Student: The target is a bacterial DUF3768 domain-containing protein: MLTTHNPAKIAALNDAARKSFSGCRVYMTPGVQALYQTQAIAARVQAYDDFNQRNDPYGEHDFGSFEFCGETIFWKIEYYDLDFQMHSLDPSDPDITARVLTIMLGHEY

The starting binder is a nanobody: QLQLVESGGGLVQAGGSMRLSCAASRNVEIDVMGWHRQAPGKQRELVAKIQGGWIAYADSVKGRFTISRDNTKNTVYLQMNSLKVEDTAVYYCAARVKGSPYFYWGQGTQVTVSS

Computed backbone of the complex, before any changes:
């Protein structure tokens, strides 16, 4: 069955995962780790609220970027099935979706 | 400069079909690609999107519209069947590409459905 877009529910799930780092797997790329500022960067990701129509036109709160010490940091939530074999068929359903939050430098995105 | 170019719009009678295309002007890695529409006096709304393996539709078009993607051409298609007068709008292609903090938008293509 085709998915009806439910952005409010997806955004709520994404916000909860991003703000707590609970309910998702969190990865920081080698470039981010090499900045030796992982706690500060993680805090900025958790506090991120700069969603607008240019960067978040679907209203899902799944992606963002910010400047940190001269670097552009990107973060992104991706949706997988629970076995990490394929993409999730419905990110609004946490019973079939595993979330992965990746924090990366601009050139790593 | 990345550009998204829509084509395929025009005038169609209710009950008819139309296919929209959107092509990226360069080979880029596209994270999300899809269609929005804006009718006169209304806010722009999602029509359909493809994000990885996830395809999502607005409730108003589900079952009538089909989005598909040709990754070899960086092109997305919107097949619109069983068109209704309320589908009349400017249809915009949108894409998020890797390395960019913002979505790219096409110029839009008019779809007019007459009774």
């Amino acid at each position: 069955m085709l998915t009806t877009h439910n952005p409010a529910k997806i955004a709520a799930l994404n916000d909860a995962a991003r703000k707590s780092f609970s309910g998702c797997r969190v990865y920081m790329t080698p470039g981010v780790q090499a900045l030796y500022q992982t706690q500060a960067i993680a805090a900025r990701v958790q506090a991120y609220d700069d969603f607008n129509q240019r960067n978040d036109p679907y209203g899902e709160h799944d992606f963002g970027s910010f400047e940190f010490c001269g670097e552009t940091i990107f973060w992104k939530i991706e949706y997988y099935d629970l076995d990490f074999q394929m993409h999730s068929l419905d990110p609004s359903d946490p019973d079939i979706t595993a979330r992965v939050l990746t924090i990366m430098l601009g050139h790593e995105y | 400069q990345l550009q998204l170019v829509e084509s395929g719009g025009g005038l169609v009678q209710a009950g008819g079909s139309m296919r929209l295309s959107c092509a990226a002007s360069r080979n880029v890695e596209i994270d999300v690609m899809g269609w929005h529409r804006q009718a006169p006096g209304k806010q722009r709304e999602l029509v359909a999107k493809i994000q990885g393996g996830w395809i999502a539709y607005a409730d108003s078009v589900k079952g009538r519209f089909t989005i598909s993607r040709d990754n070899t051409k960086n092109t997305v298609y919107l097949q619109m069947n069983s068109l209704k007068v309320e589908d009349t709008a400017v249809y915009y292609c949108a894409a998020r590409v890797k390395g960019s903090p913002y979505f790219y938008w096409g110029q839009g293509t008019q779809v007019t459905v007459s009774s």

Where do they meet?

Tutor: Numbering each chain sequentially, rather than by an antibody scheme, the site centers on the target loop from Arg54 to Asp62. It extends to the target's N-terminus and its Phe74, Lys76, Tyr79, Pro91 and Tyr109. All three binding loops (CDRs) touch it, as does the framework. Every structure here is a model, and every binding outcome a prediction drawn from it, not a measurement.

Student: Call the best design so far the parent. True or false: relative to the parent, Trp54→Phe/Ser100→Thr/Tyr102→His would favor binding.

Tutor: False; it is predicted to disfavor binding. In CDR2, Trp54 lies against target His5, Ile10, Glu60, Tyr79 and Pro91, whereas the smaller Phe reaches only target Thr3 and Pro91. His102 hydrogen-bonds to target Arg54 but leaves Asn55, and Thr100 stays peripheral. Lost packing is a plausible cause.

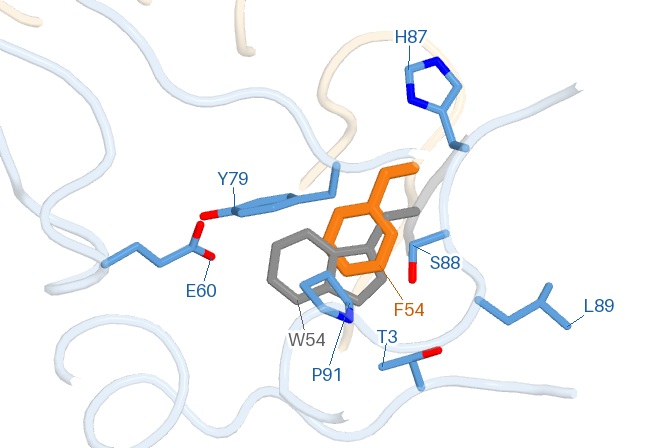
Trp54→Phe near target Thr3, Tyr79 and Pro91, with the old side chain gray, the new one orange and target residues blue. In every panel, a dashed line is a polar contact in that particular model; the text goes by what most predictions agree on, which may be fewer bonds.

Student: Does the Ile55→Val/Ser100→Gly variant still hold onto the target as well?

Tutor: No, it is expected to hold on less well. Val55 gains a backbone hydrogen bond to target Thr3, but binder Gln51 loses its bond to target Asp62. Glycine may also loosen CDR3.

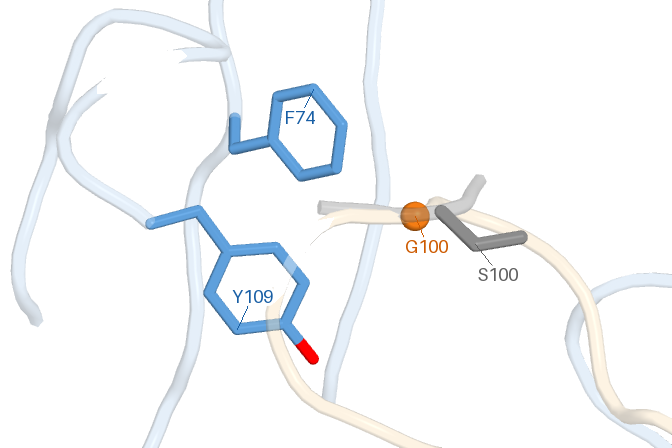
Ser100→Gly near target Phe74 and Tyr109.

Student: Is binding gained or reduced with Gly99→Arg/Ser100→Ile?

Tutor: Reduced, by prediction. Arg99 hydrogen-bonds to the backbone of target His107, Ile100 remains at the fringe, and binder Lys62 loses its bond to the backbone of target Leu2. That exchange does not clearly explain the decline.

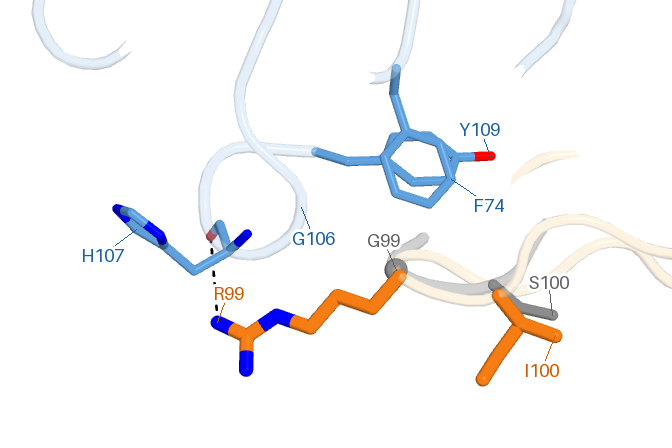
Gly99→Arg/Ser100→Ile near target Phe74, His107 and Tyr109.

Student: With Pro101→Ala/Tyr102→Asp, does the binder become less sticky?

Tutor: No, it is predicted to become stickier, and this variant becomes the parent. Tyr102 rests against target Arg54 and Asn55; Asp instead offers Arg54 a negative charge and forms a salt bridge. Ala101 meets target Phe74 as proline does, so the bridge is the likelier contributor.

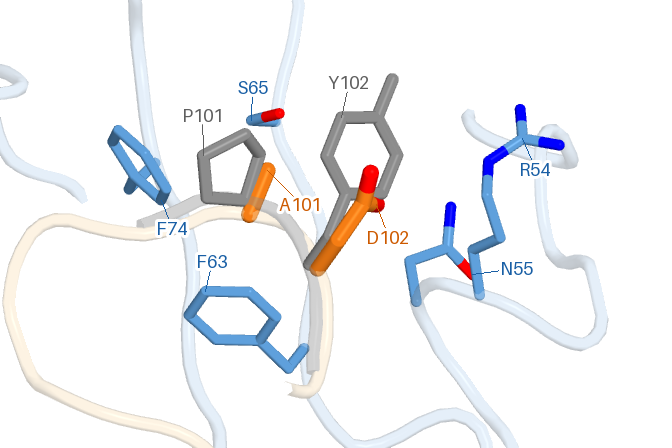
Pro101→Ala/Tyr102→Asp near target Arg54, Asn55 and Phe74.

Student: Is binding lower or higher after Gln51→His/Phe103→Met?

Tutor: Much lower in the model. His51 lacks glutamine's hydrogen bond to target Asp62. Met103 keeps the backbone bond to target Arg54 and contact with Pro57 and Tyr58, but loses Asn55. A flexible chain may cover this loop less well than a flat ring.

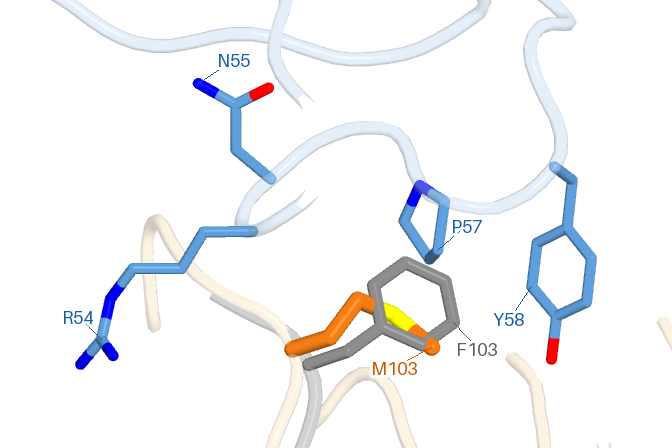
Phe103→Met beside target Asn55, Pro57 and Tyr58.

Student: True or false: Lys49→Ile/Ala56→Ser would favor binding.

Tutor: False; predicted binding falls sharply. Ile49 still touches target Tyr58 but cannot replace lysine's salt bridge to target Glu60. New hydrogen bonds, including one from Ser56 to the backbone of target His5, apparently fail to compensate.

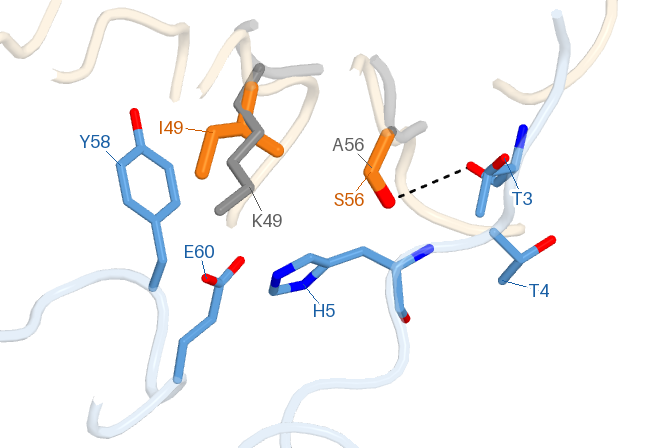
Lys49→Ile/Ala56→Ser near target His5, Tyr58 and Glu60.

Student: Does Trp54→Ser/Val97→Met hold on as well as the parent?

Tutor: No, its computed hold is far weaker. Serine is too small to fill tryptophan's space, and Met97, like valine, only grazes target Tyr109. Salt bridges from binder Asp31 to target Lys76 and binder Arg96 to target Asp62 also disappear.

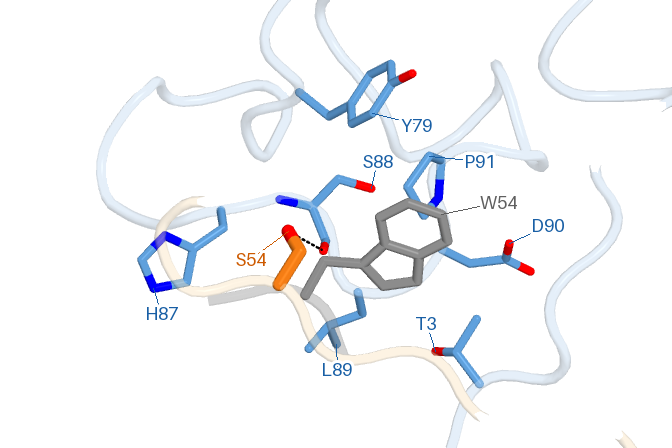
Trp54→Ser near target Tyr79, His87 and Pro91.

Student: Is binding gained or reduced with Gly52→Glu/Arg96→Asn?

Tutor: Reduced, the model says. Arg96 pairs with target Asp62 and lies against Phe63; the shorter, neutral Asn hydrogen-bonds to target Tyr109 instead. Glu52 reaches target His87, but the lost charge pair probably matters more.

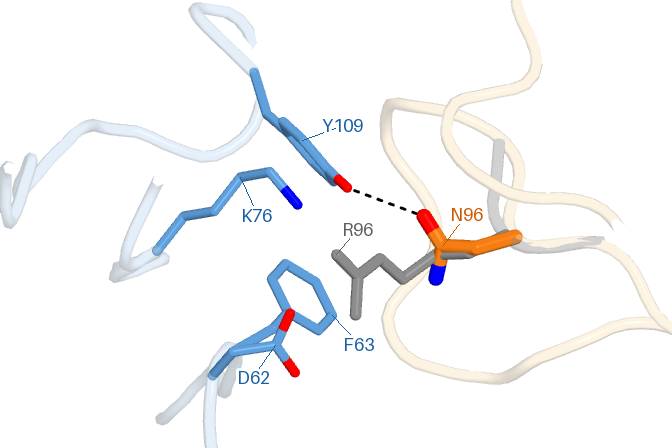
Arg96→Asn near target Asp62, Phe63 and Tyr109.

Student: Does Ala56→Gln/Tyr57→Leu make the binder less sticky?

Tutor: Yes, far less sticky in the prediction. Gln56 adds a hydrogen bond to target His5, but Leu57 loses tyrosine's contact with target Leu2 and its backbone bonds to Thr3 and His5. Binder Trp54 also loses target His5 and Tyr79, suggesting a wider disturbance of CDR2.

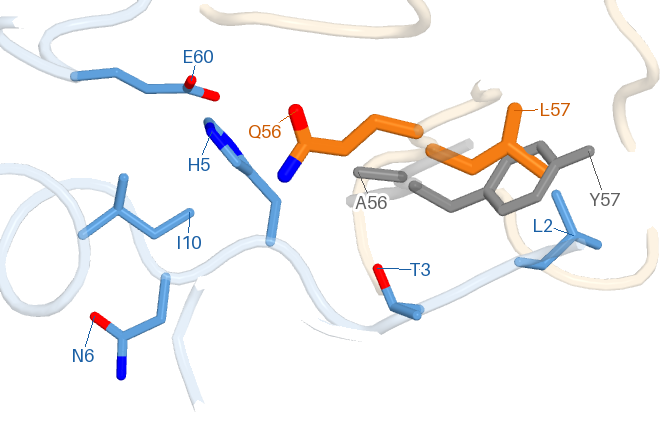
Ala56→Gln/Tyr57→Leu beside target Leu2, Thr3 and His5.

Student: Is binding lower or higher after Asp31→Trp/Val32→Met?

Tutor: Lower, as modeled. In CDR1, Trp31 touches target Lys76 and Tyr109 without aspartate's salt bridge and hydrogen bond to them, while Met32 keeps contact with target Tyr58. Bulk seems a poor substitute for those polar links.

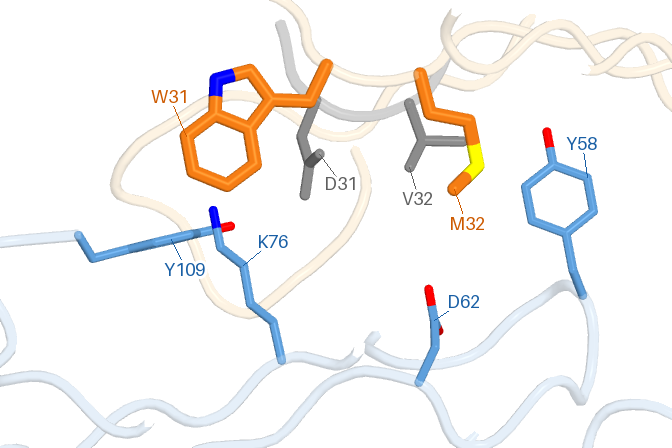
Asp31→Trp/Val32→Met near target Tyr58, Lys76 and Tyr109.

Student: True or false: Ser100→Tyr/Asp102→Tyr would favor binding.

Tutor: False; predicted binding is about the same, so the parent stays. Tyr102 trades the salt bridge for packing against target Arg54 and Asn55, and Tyr100 makes little contact. Either the bridge is worth little here or Tyr100 compensates in a way the contacts do not show.

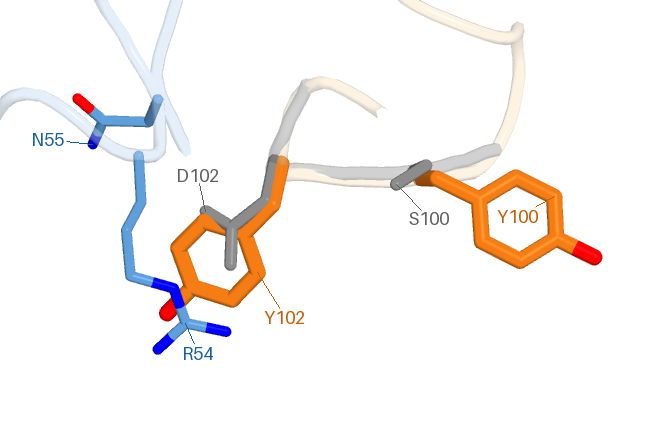
Ser100→Tyr/Asp102→Tyr with target Arg54 and Asn55.

Student: Does Gly34→Phe/Trp54→Phe hold on as well as before?

Tutor: No, it is predicted to hold on less well. Phe34 reaches target His5 and Tyr58, but binder Val32, Leu46 and Lys49 lose that tyrosine, perhaps crowded out. Phe54 again gives up most of tryptophan's partners.

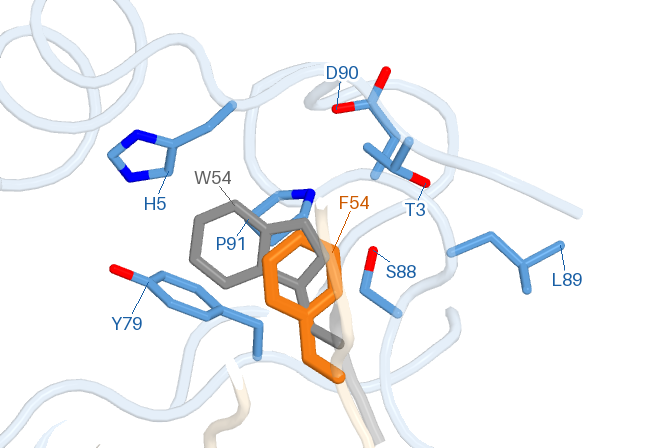
Trp54→Phe near target Thr3, Leu89 and Pro91.

Student: Is binding gained or reduced with Ser100→Glu/Ala101→Pro?

Tutor: Gained, by prediction, and both swaps enter the parent. Glu100 only skims target Phe63 and Phe74, and the restored Pro101 meets Phe74 as alanine does. The contacts do not explain the gain, though proline may stiffen CDR3.

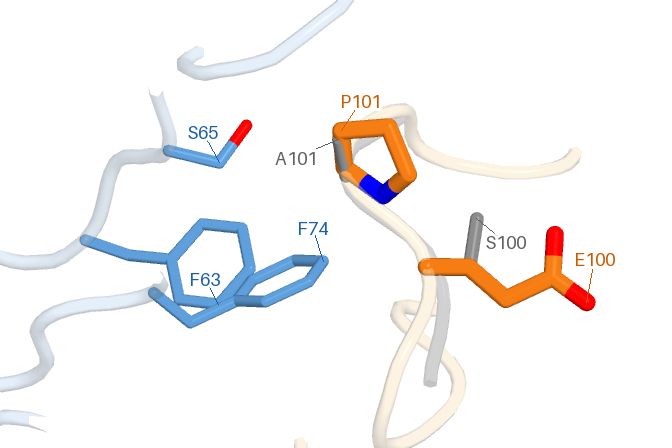
Ser100→Glu/Ala101→Pro near target Phe63, Ser65 and Phe74.

Student: With Tyr57→Arg/Ala94→Leu/Phe103→Trp, does the binder become less sticky?

Tutor: No, it is computed to be stickier and becomes the parent. Leu94 settles against target Pro57 and Tyr58, which alanine hardly reaches. Trp103 keeps phenylalanine's contacts and, having a ring NH, can also hydrogen-bond to the backbone of target Asn55. Binder Trp35 and His36 gain bonds to the same loop. Together these seem to outweigh Arg57's lost contacts with the target's N-terminus.

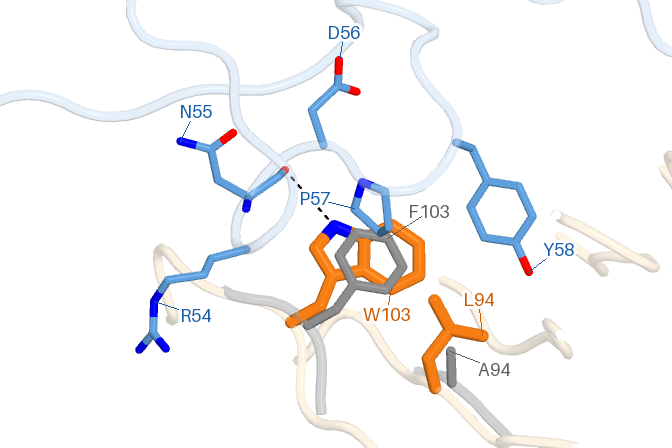
Ala94→Leu/Phe103→Trp beside target Asn55, Pro57 and Tyr58.

Student: Is binding lower or higher after Leu94→Ala/Asp102→Tyr?

Tutor: Lower, in the prediction. Ala94 gives up the packing on target Pro57 and Tyr58, and the new bonds from binder Trp35 and His36 vanish. Tyr102 forfeits the salt bridge to target Arg54, so either reversal could be responsible.

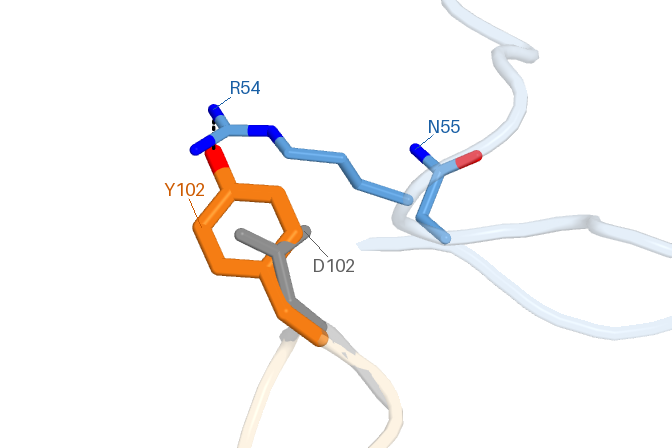
Asp102→Tyr beside target Arg54 and Asn55.

Student: True or false: Asp102→Tyr/Trp103→Phe would favor binding.

Tutor: False; it is expected to disfavor binding. Both rings fit against the loop, but the salt bridge to target Arg54 and the hydrogen bond to target Asn55 are gone. Those polar links appear to add something beyond packing.

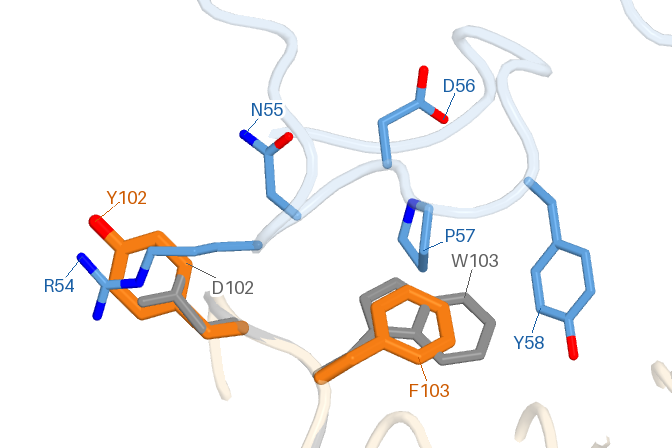
Asp102→Tyr/Trp103→Phe beside target Arg54, Asn55 and Pro57.

Student: Does Asp31→Met/Arg57→Asn hold on as well as the parent?

Tutor: No, its modeled hold is weaker. Asn57 recovers the backbone bonds to target Thr3 and His5, while Met31 loses aspartate's hydrogen bond and packing with target Tyr109. That points to position 31 without isolating it.

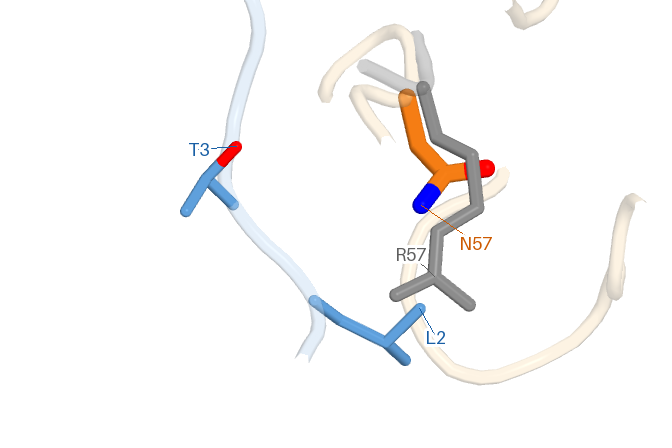
Arg57→Asn near target Leu2 and Thr3.

Student: Is binding gained or reduced with Glu100→Ala/Trp103→Met?

Tutor: Greatly reduced, by prediction. Met103 loses both packing and hydrogen bonding with target Asn55, and binder Trp35 and His36 lose their bonds to that loop. Ala100 remains marginal. Both Met103 variants fare badly, which suggests an aromatic ring matters there.

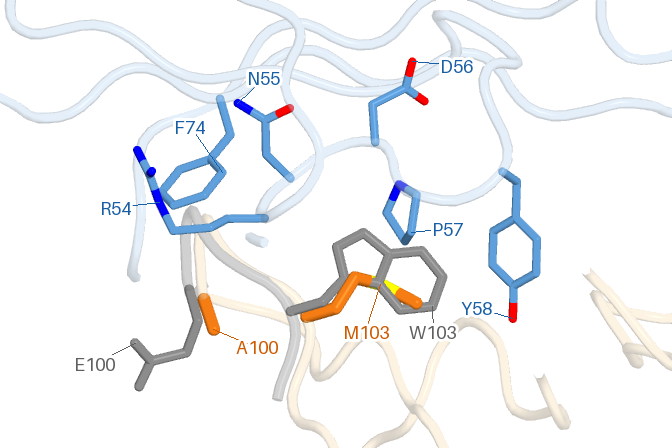
Glu100→Ala/Trp103→Met near target Asn55, Pro57, Tyr58 and Phe74.

Student: Which design comes out best overall?

Tutor: The one carrying Tyr57→Arg/Ala94→Leu/Ser100→Glu/Tyr102→Asp/Phe103→Trp. Its predicted binding is far better than the starting design's, and its interface is modeled with confidence: QLQLVESGGGLVQAGGSMRLSCAASRNVEIDVMGWHRQAPGKQRELVAKIQGGWIARADSVKGRFTISRDNTKNTVYLQMNSLKVEDTAVYYCLARVKGEPDWYWGQGTQVTVSS

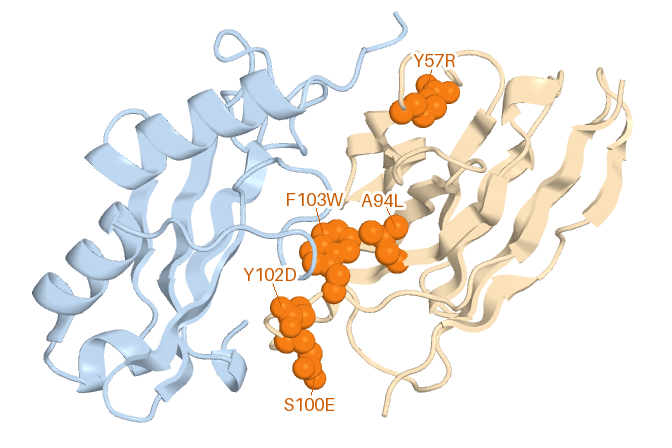
The whole final complex, with the target pale blue, the binder pale orange and side chains that differ from the start as orange spheres.

Student: What does this target want from a binder?

Tutor: The swaps always come in groups, so individual roles are inferred. The predictions favor close coverage of the target loop from Arg54 to Tyr58, using an aromatic at binder position 103, preferably Trp, and the hydrophobic Leu at 94. Asp102 suits target Arg54, although one variant loses it without penalty. Glu100 with Pro101 is favored for unclear reasons.

They also favor keeping the binder's broad Trp54, its positive Lys49 and Arg96 opposite target Glu60 and Asp62, and its Asp31 near target Tyr109. They argue against shrinking binder residue 54, placing Met at 103, or removing the charges at 31, 49 and 96, even when a new contact appears elsewhere.